Client: What is the target?

Consultant: It is an N-acetyltransferase domain-containing protein from Emiliania huxleyi, possibly just one domain of it, with this sequence: MSPLGTALVLLHWPLAAAALWDLRALAVRPAAPSEAPVLLSRLVRERMNPLSVDPERFLVAWDEPNGIAAFGQIRPLGSDASELASLVVEPRYRGLGVGTMLAAKLLARHRSGADSSKPLYLVTLQRTQPFYERLGFAPVSSPPTEMRLEVAAGSVVARLAAGQNLVCMSSCQHDRKSDT

Client: My 71-residue minibinder starts out as: DIFLDFLAFFHEFKKDEELQEKFNNMIDAVREELKKFGDEDDDDDEKEEKEEAAMMFVFEILYAIWKEENK

The two are predicted to dock like this:
């Protein structure tokens, strides 16, 4: 085996190597109970709501050699709504579509679950609003009552840590062009 | 034990004037943000209950941060 033979192989497949690294390398699964402490640690690091971490509500995108690439949850919001929350993509996986993929998996889980008829809300930084608009969310003028304390505390943190405003959004039916 | 960890935090909180000041400042900031939602129809008991919930929520956040930083 020679270094020259290895170099020639690499020259022939540079695009093939890039194409092989894609989202299919990530396994999406529910969080294990043993992962609750690391999820909590990552939420604190990201200045996100650290309360009531229940691993059953989380999906994890797992990269076998390196571990957790991303995670997020859907949790109850009072008795009549649900919240998409805690969506975090680890720094080395950002810009690769991992966040979009995981959010889509969370939405699919919600639509197939017992709470599928409940409205779905989220709160995010204003700079992140376009990401969620592409997923079918729209801003709302007033958050639901059950979210107001989280929005208020989150707004304080967002201003201090990032100089950003929060926006509350809902999954609304946009049917201006919708056909049956 | 979560109860013992909380008691340890509470004892540190009671001795730390800087941490107490951070808590009070955070509570004041959260109160200002909550005013934006305009719950003016609440009676006095409902307002007091919401205030207590806000204080507990902020305190639980500080506890969670403290616990992560002190392992």
């Amino acid at each position: 085996m020679s270094p020259l033979g290895t170099a020639l192989v690499l020259l022939h497949w540079p695009l093939a190597a890039a194409a092989l690294w894609d989202l299919r390398a990530l396994a999406v699964r529910p969080a294990a109970p043993s992962e609750a402490p690391v999820l909590l640690s990552r939420l604190v690091r990201e200045r996100m709501n650290p309360l009531s971490v229940d691993p059953e509500r989380f999906l994890v995108a797992w990269d076998e050699p390196n571990g957790i690439a991303a995670f997020g949850q859907i949790r109850p919001l009072g008795s009549d709504a649900s919240e998409l929350a805690s969506l975090v993509v680890e720094p080395r996986y950002r810009g690769l579509g991992v966040g979009t993929m995981l959010a889509a998996k969370l939405l699919a889980r919600h639509r197939s679950g017992a709470d599928s008829s409940k409205p779905l809300y989220l709160v995010t930084l204003q700079r992140t609003q376009p990401f969620y608009e592409r997923l079918g969310f729209a801003p709302v003028s007033s958050p639901p009552t059950e979210m107001r304390l989280e929005v208020a505390a989150g707004s304080v943190v967002a201003r201090l840590a990032a100089g950003q405003n929060l926006v509350c959004m809902s999954s609304c039916q946009h049917d201006r062009k919708s056909d049956t | 034990d979560i109860f013992l960890d909380f008691l340890a935090f509470f004892h540190e909180f009671k001795k730390d004037e800087e941490l107490q000041e951070k808590f009070n400042n955070m509570i004041d900031a959260v109160r200002e943000e909550l005013k934006k939602f305009g719950d003016e129809d609440d009676d006095d008991d409902e307002k007091e209950e919401k205030e207590e919930a806000a204080m507990m929520f902020v305190f639980e956040i500080l506890y969670a941060i403290w616990k992560e930083e002190n392992k």

Where does it sit?

Consultant: Its second helix lies along the target helix that carries R148, L149, A152, A153 and V156. Its third reaches from there across the target's P50 and L51 loop to S41 and V44. The site is largely nonpolar, though binder D39 forms a salt bridge with target R148. All the structures and binding changes here are computed predictions, not experimental observations.

Client: What does F6→Y/L34→Y/F37→L do?

Consultant: That mutant scores far below the starting design, which stays. It has no reliable pose, so its contacts are unknown. In the original binder, L34 rests on target R148, L149 and A152, F37 covers P143, R148 and V151, and F6 makes no lasting contact. Shrinking F37 may cost useful surface, but no single swap can be blamed.

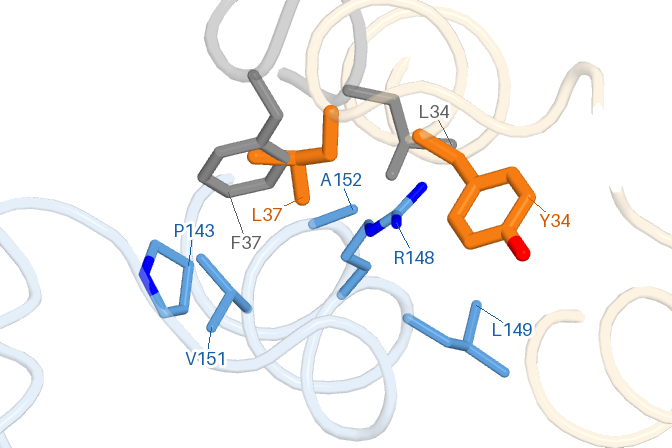
F37→L and L34→Y near target P143, R148, L149, V151 and A152, with old side chains gray, new ones orange and target residues blue. Dashes in these pictures mark polar contacts in a single prediction; the description keeps to bonds found in a majority of the models.

Client: And L34→Y/A53→K/F57→W?

Consultant: It scores above the start and becomes the working design. Binder Y34 keeps leucine's partners. K53 lies against target L51 and L149, where alanine only grazed L149. W57 gives up L149, retains L51, E150 and A153, and adds N49 and P50.

The pose shifts too: binder M26 meets target L160 and V30 gains A152 and V156, while the D39 salt bridge and the E60 and A64 contacts with the target loop disappear. Larger side chains plausibly cover the site better, though the three swaps share the credit.

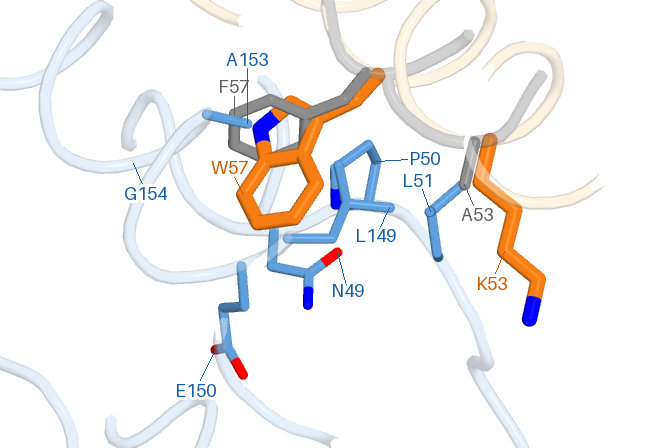
F57→W and A53→K near target N49, P50, L51, L149, E150 and A153, with the old binder laid onto the new pose.

Client: What about I61→M, on the third helix?

Consultant: The mutant scores about level with the working design and is not kept. In the shifted pose, binder I61 touches target R47 and V157. Flexible methionine holds both and adds P50. The D39 salt bridge returns but W57 loses L51, so gains and losses may cancel.

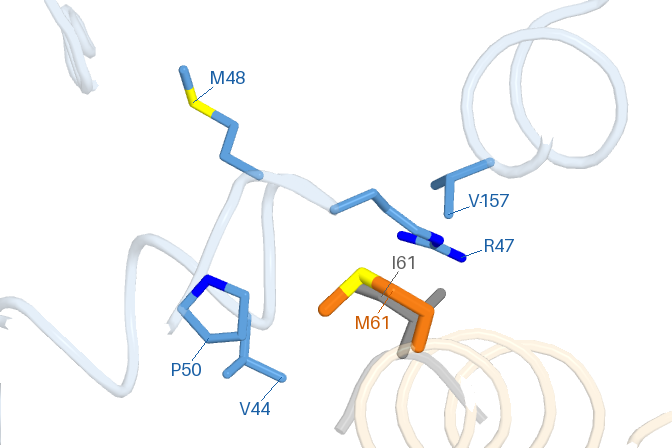
I61→M among target V44, R47, M48, P50 and V157.

Client: How does K50→M fare?

Consultant: This one scores above the working design and replaces it. Lysine hardly reaches target L149, whereas methionine settles against it. An uncharged, greasy chain probably suits that exposed leucine better. Target R148 also gains a hydrogen bond from binder Y34 and a salt bridge with binder D42, which may contribute.

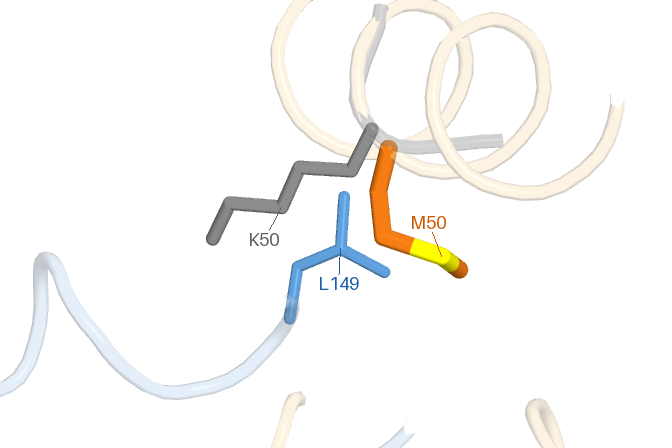
K50→M beside target L149.

Client: Suppose the swap is I61→V.

Consultant: Then it scores below the working design, and isoleucine stays. Valine, one carbon shorter, still touches target V157 but loses R47. Since methionine reaches both and holds level, this position seems to need enough reach to span the two.

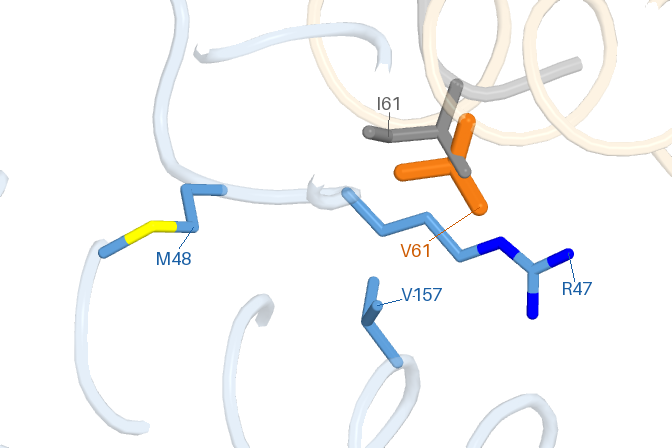
I61→V near target R47, M48 and V157.

Client: What happens with Y34→W?

Consultant: There is essentially no change, so tyrosine is retained. Tryptophan still lies on target R148 and L149, but loses A152 and the hydrogen bond to R148. Binder I65 picks up target R47 elsewhere. That hydrogen bond appears dispensable, at least with a larger ring in place.

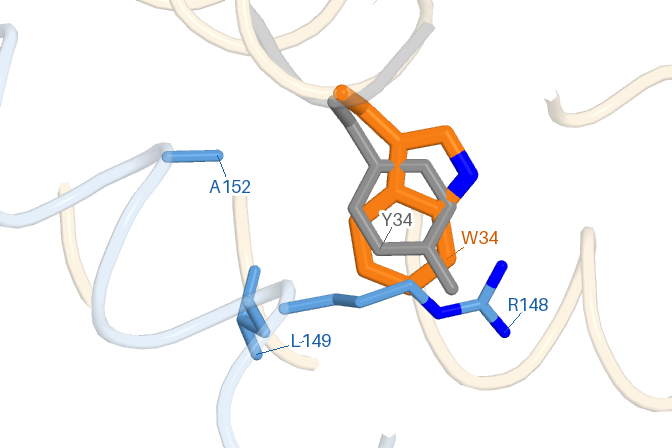
Y34→W against target R148, L149 and A152.

Client: And A29→I/M50→L/A64→K together?

Consultant: They score far below the working design and are dropped. No trustworthy pose emerges. Beforehand, binder A29 sits on target V156, M50 on L149 and A64 on V44. Replacing the alanines could crowd close contacts, and lysine would bring positive charge near target R45 and R47, but these are guesses about swaps made together.

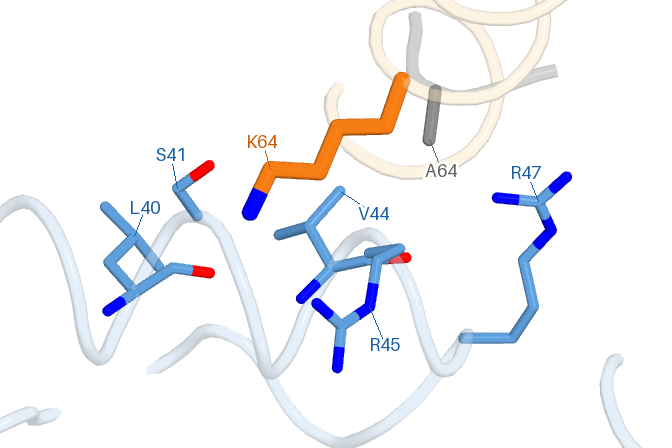
A64→K near target L40, S41, V44, R45 and R47, with the mutant laid onto the earlier design's pose.

Client: What comes of V30→Y/F37→M/I65→A?

Consultant: The mutant scores far below the working design, which stands. Binder Y30 keeps target A152 and A153 but trades V156 for L149. M37 loses P143 and adds A152, while A65 gives up L160 and merely brushes R47.

Binder Y34 and M50 both come off L149, and Y34 loses its hydrogen bond. New contacts from M26 and W57 do not make up for this. The bulky Y30 may displace its neighbours, though its effect is not isolated.

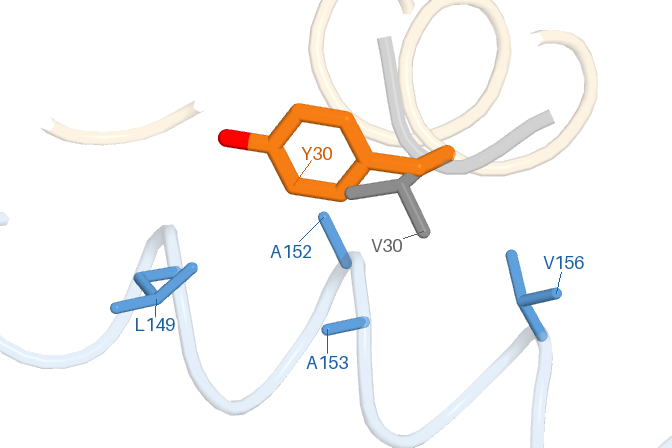
V30→Y near target L149, A152, A153 and V156.

Client: Does H11→K matter?

Consultant: It scores about the same and is left out. Neither histidine nor lysine at this spot on the binder's first helix has a stable target contact, which probably explains the indifference.

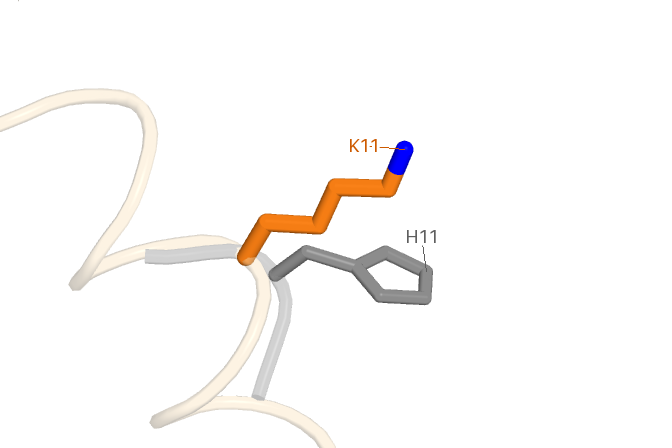
H11→K, with no target residue close enough to draw.

Client: How about A54→V?

Consultant: It scores far below the working design, so alanine remains. Valine makes firmer contact with target L149, which alanine only skims, yet binder Y34 and D42 both lose their polar links to target R148. The branched side chain may disturb how the binder seats, and it is also less comfortable in a helix.

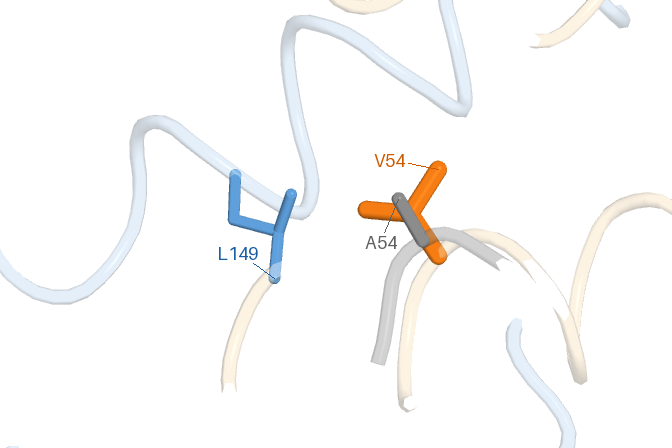
A54→V beside target L149.

Client: Where does M26→L/W57→I/I61→L land?

Consultant: It scores below the working design and is set aside. Binder L26 only grazes target V156 and L160, where methionine rested on L160. I57 touches just L149, abandoning tryptophan's N49, P50, L51, E150 and A153. L61 keeps V157 but loses R47.

Both polar links to target R148 go, binder Y34 leaves A152, and binder K36 comes near the like charge of target R159. Losing the broad indole ring is a plausible cause, but only one of several.

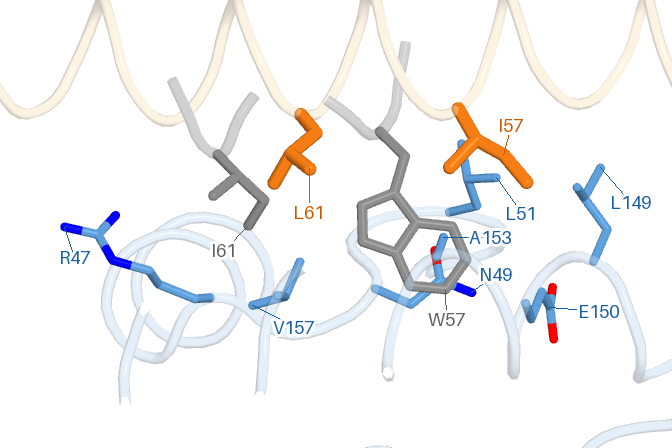
W57→I and I61→L near target R47, N49, L51, L149, E150, A153 and V157.

Client: And A54→F?

Consultant: That mutant scores below the working design and is not adopted. The ring goes well beyond alanine's slight touch, reaching target L51, L149, E150 and A153. Binder W57 also gains a hydrogen bond to the target's M48 backbone. However, binder K53 loses L149, and the Y34 and D42 links to R148 vanish, as with valine.

Both replacements seem to disturb the surrounding fit. Phenylalanine's added contacts may offset some of that, which would explain why it suffers less despite being bigger.

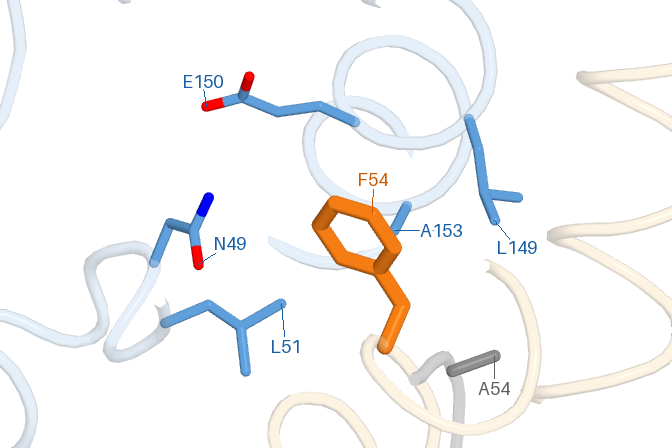
A54→F among target N49, L51, L149, E150 and A153.

Client: What does M56→F give?

Consultant: It scores above the working design and takes its place. Methionine touches only target L51, while phenylalanine covers both P50 and L51. Flat aromatic rings often sit well against proline, so better coverage of this nonpolar loop is the likely benefit.

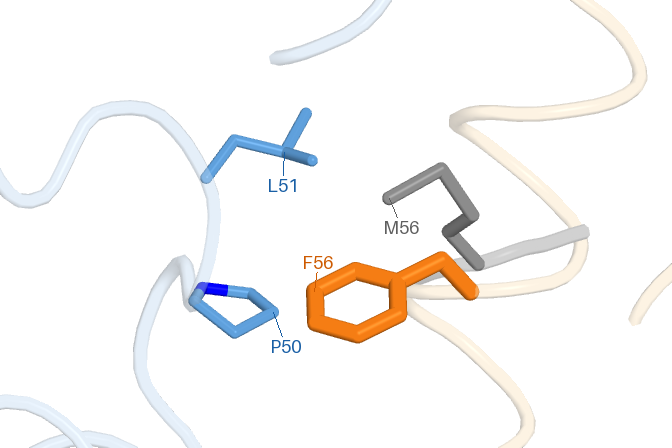
M56→F against target P50 and L51.

Client: What about E60→S?

Consultant: The mutant scores above the working design, and the swap is carried forward. Serine keeps glutamate's contacts with target V44 and P50. Meanwhile the binder's first helix joins in, with I2 on target P37 and L40, and F3 on L40. Removing a long, charged side chain from nonpolar surroundings may let the binder settle closer.

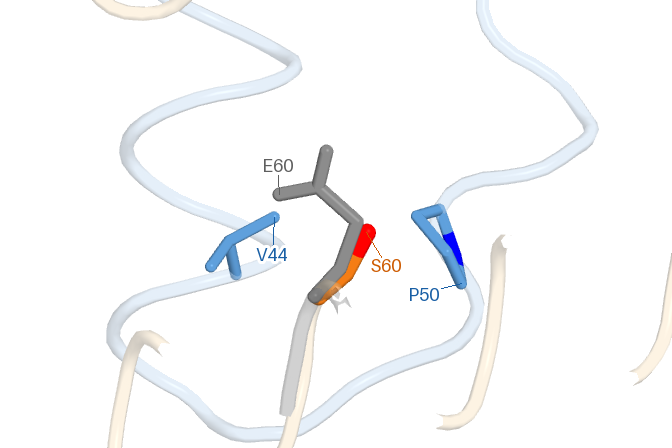
E60→S near target V44 and P50.

Client: And E12→A?

Consultant: It scores on a par with the working design, so glutamate stays. Neither residue at this first-helix position holds a contact with the target, so there is apparently little to gain or lose.

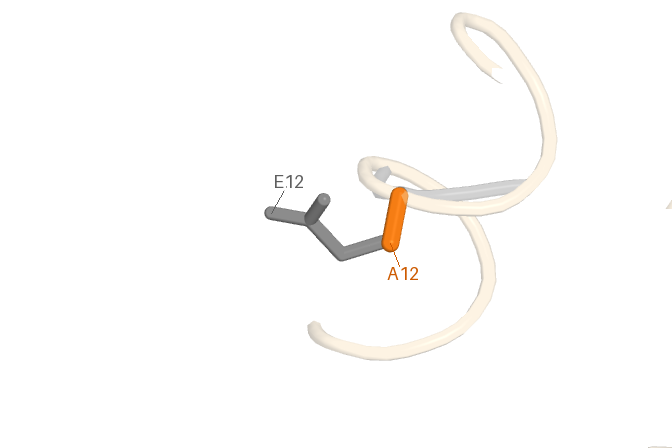
E12→A, with no target residue near enough to be shown.

Client: Which design comes out best overall?

Consultant: The one carrying L34→Y/K50→M/A53→K/M56→F/F57→W/E60→S. It scores far above the start, and its interface is predicted with confidence. Its sequence is: DIFLDFLAFFHEFKKDEELQEKFNNMIDAVREEYKKFGDEDDDDDEKEEMEEKAMFWVFSILYAIWKEENK

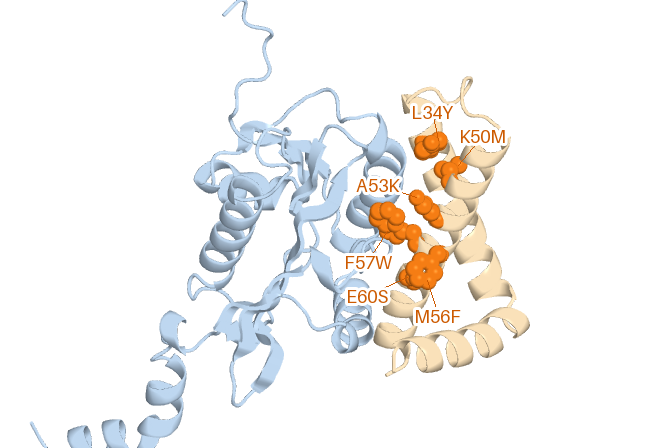
The whole final complex, with the target pale blue, the binder pale orange and side chains that differ from the start as orange spheres.

Client: So what does this target want from a binder?

Consultant: The predictions favor broad nonpolar coverage of the L149 helix and the P50 and L51 loop. On the binder, that means methionine at 50 against L149, phenylalanine at 56 on the loop, and tyrosine or tryptophan at 34 over R148 and L149. W57 bridges loop and helix, with K53 alongside and F37 by P143, although those three are never varied alone.

They also favor isoleucine or methionine at 61, spanning target R47 and V157, and a small, uncharged serine at 60, with binder I2 and F3 reaching target P37 and L40. At the edges, binder D42 and E33 pair with target R148 and R159.

The swaps to avoid are valine or phenylalanine in place of A54, and valine at 61. Enlarging binder 29, 30 or 64, or shrinking 37 or 57, is suspect, but only on the evidence of combined swaps. Added contact helps predicted binding most reliably when the neighbouring contacts survive.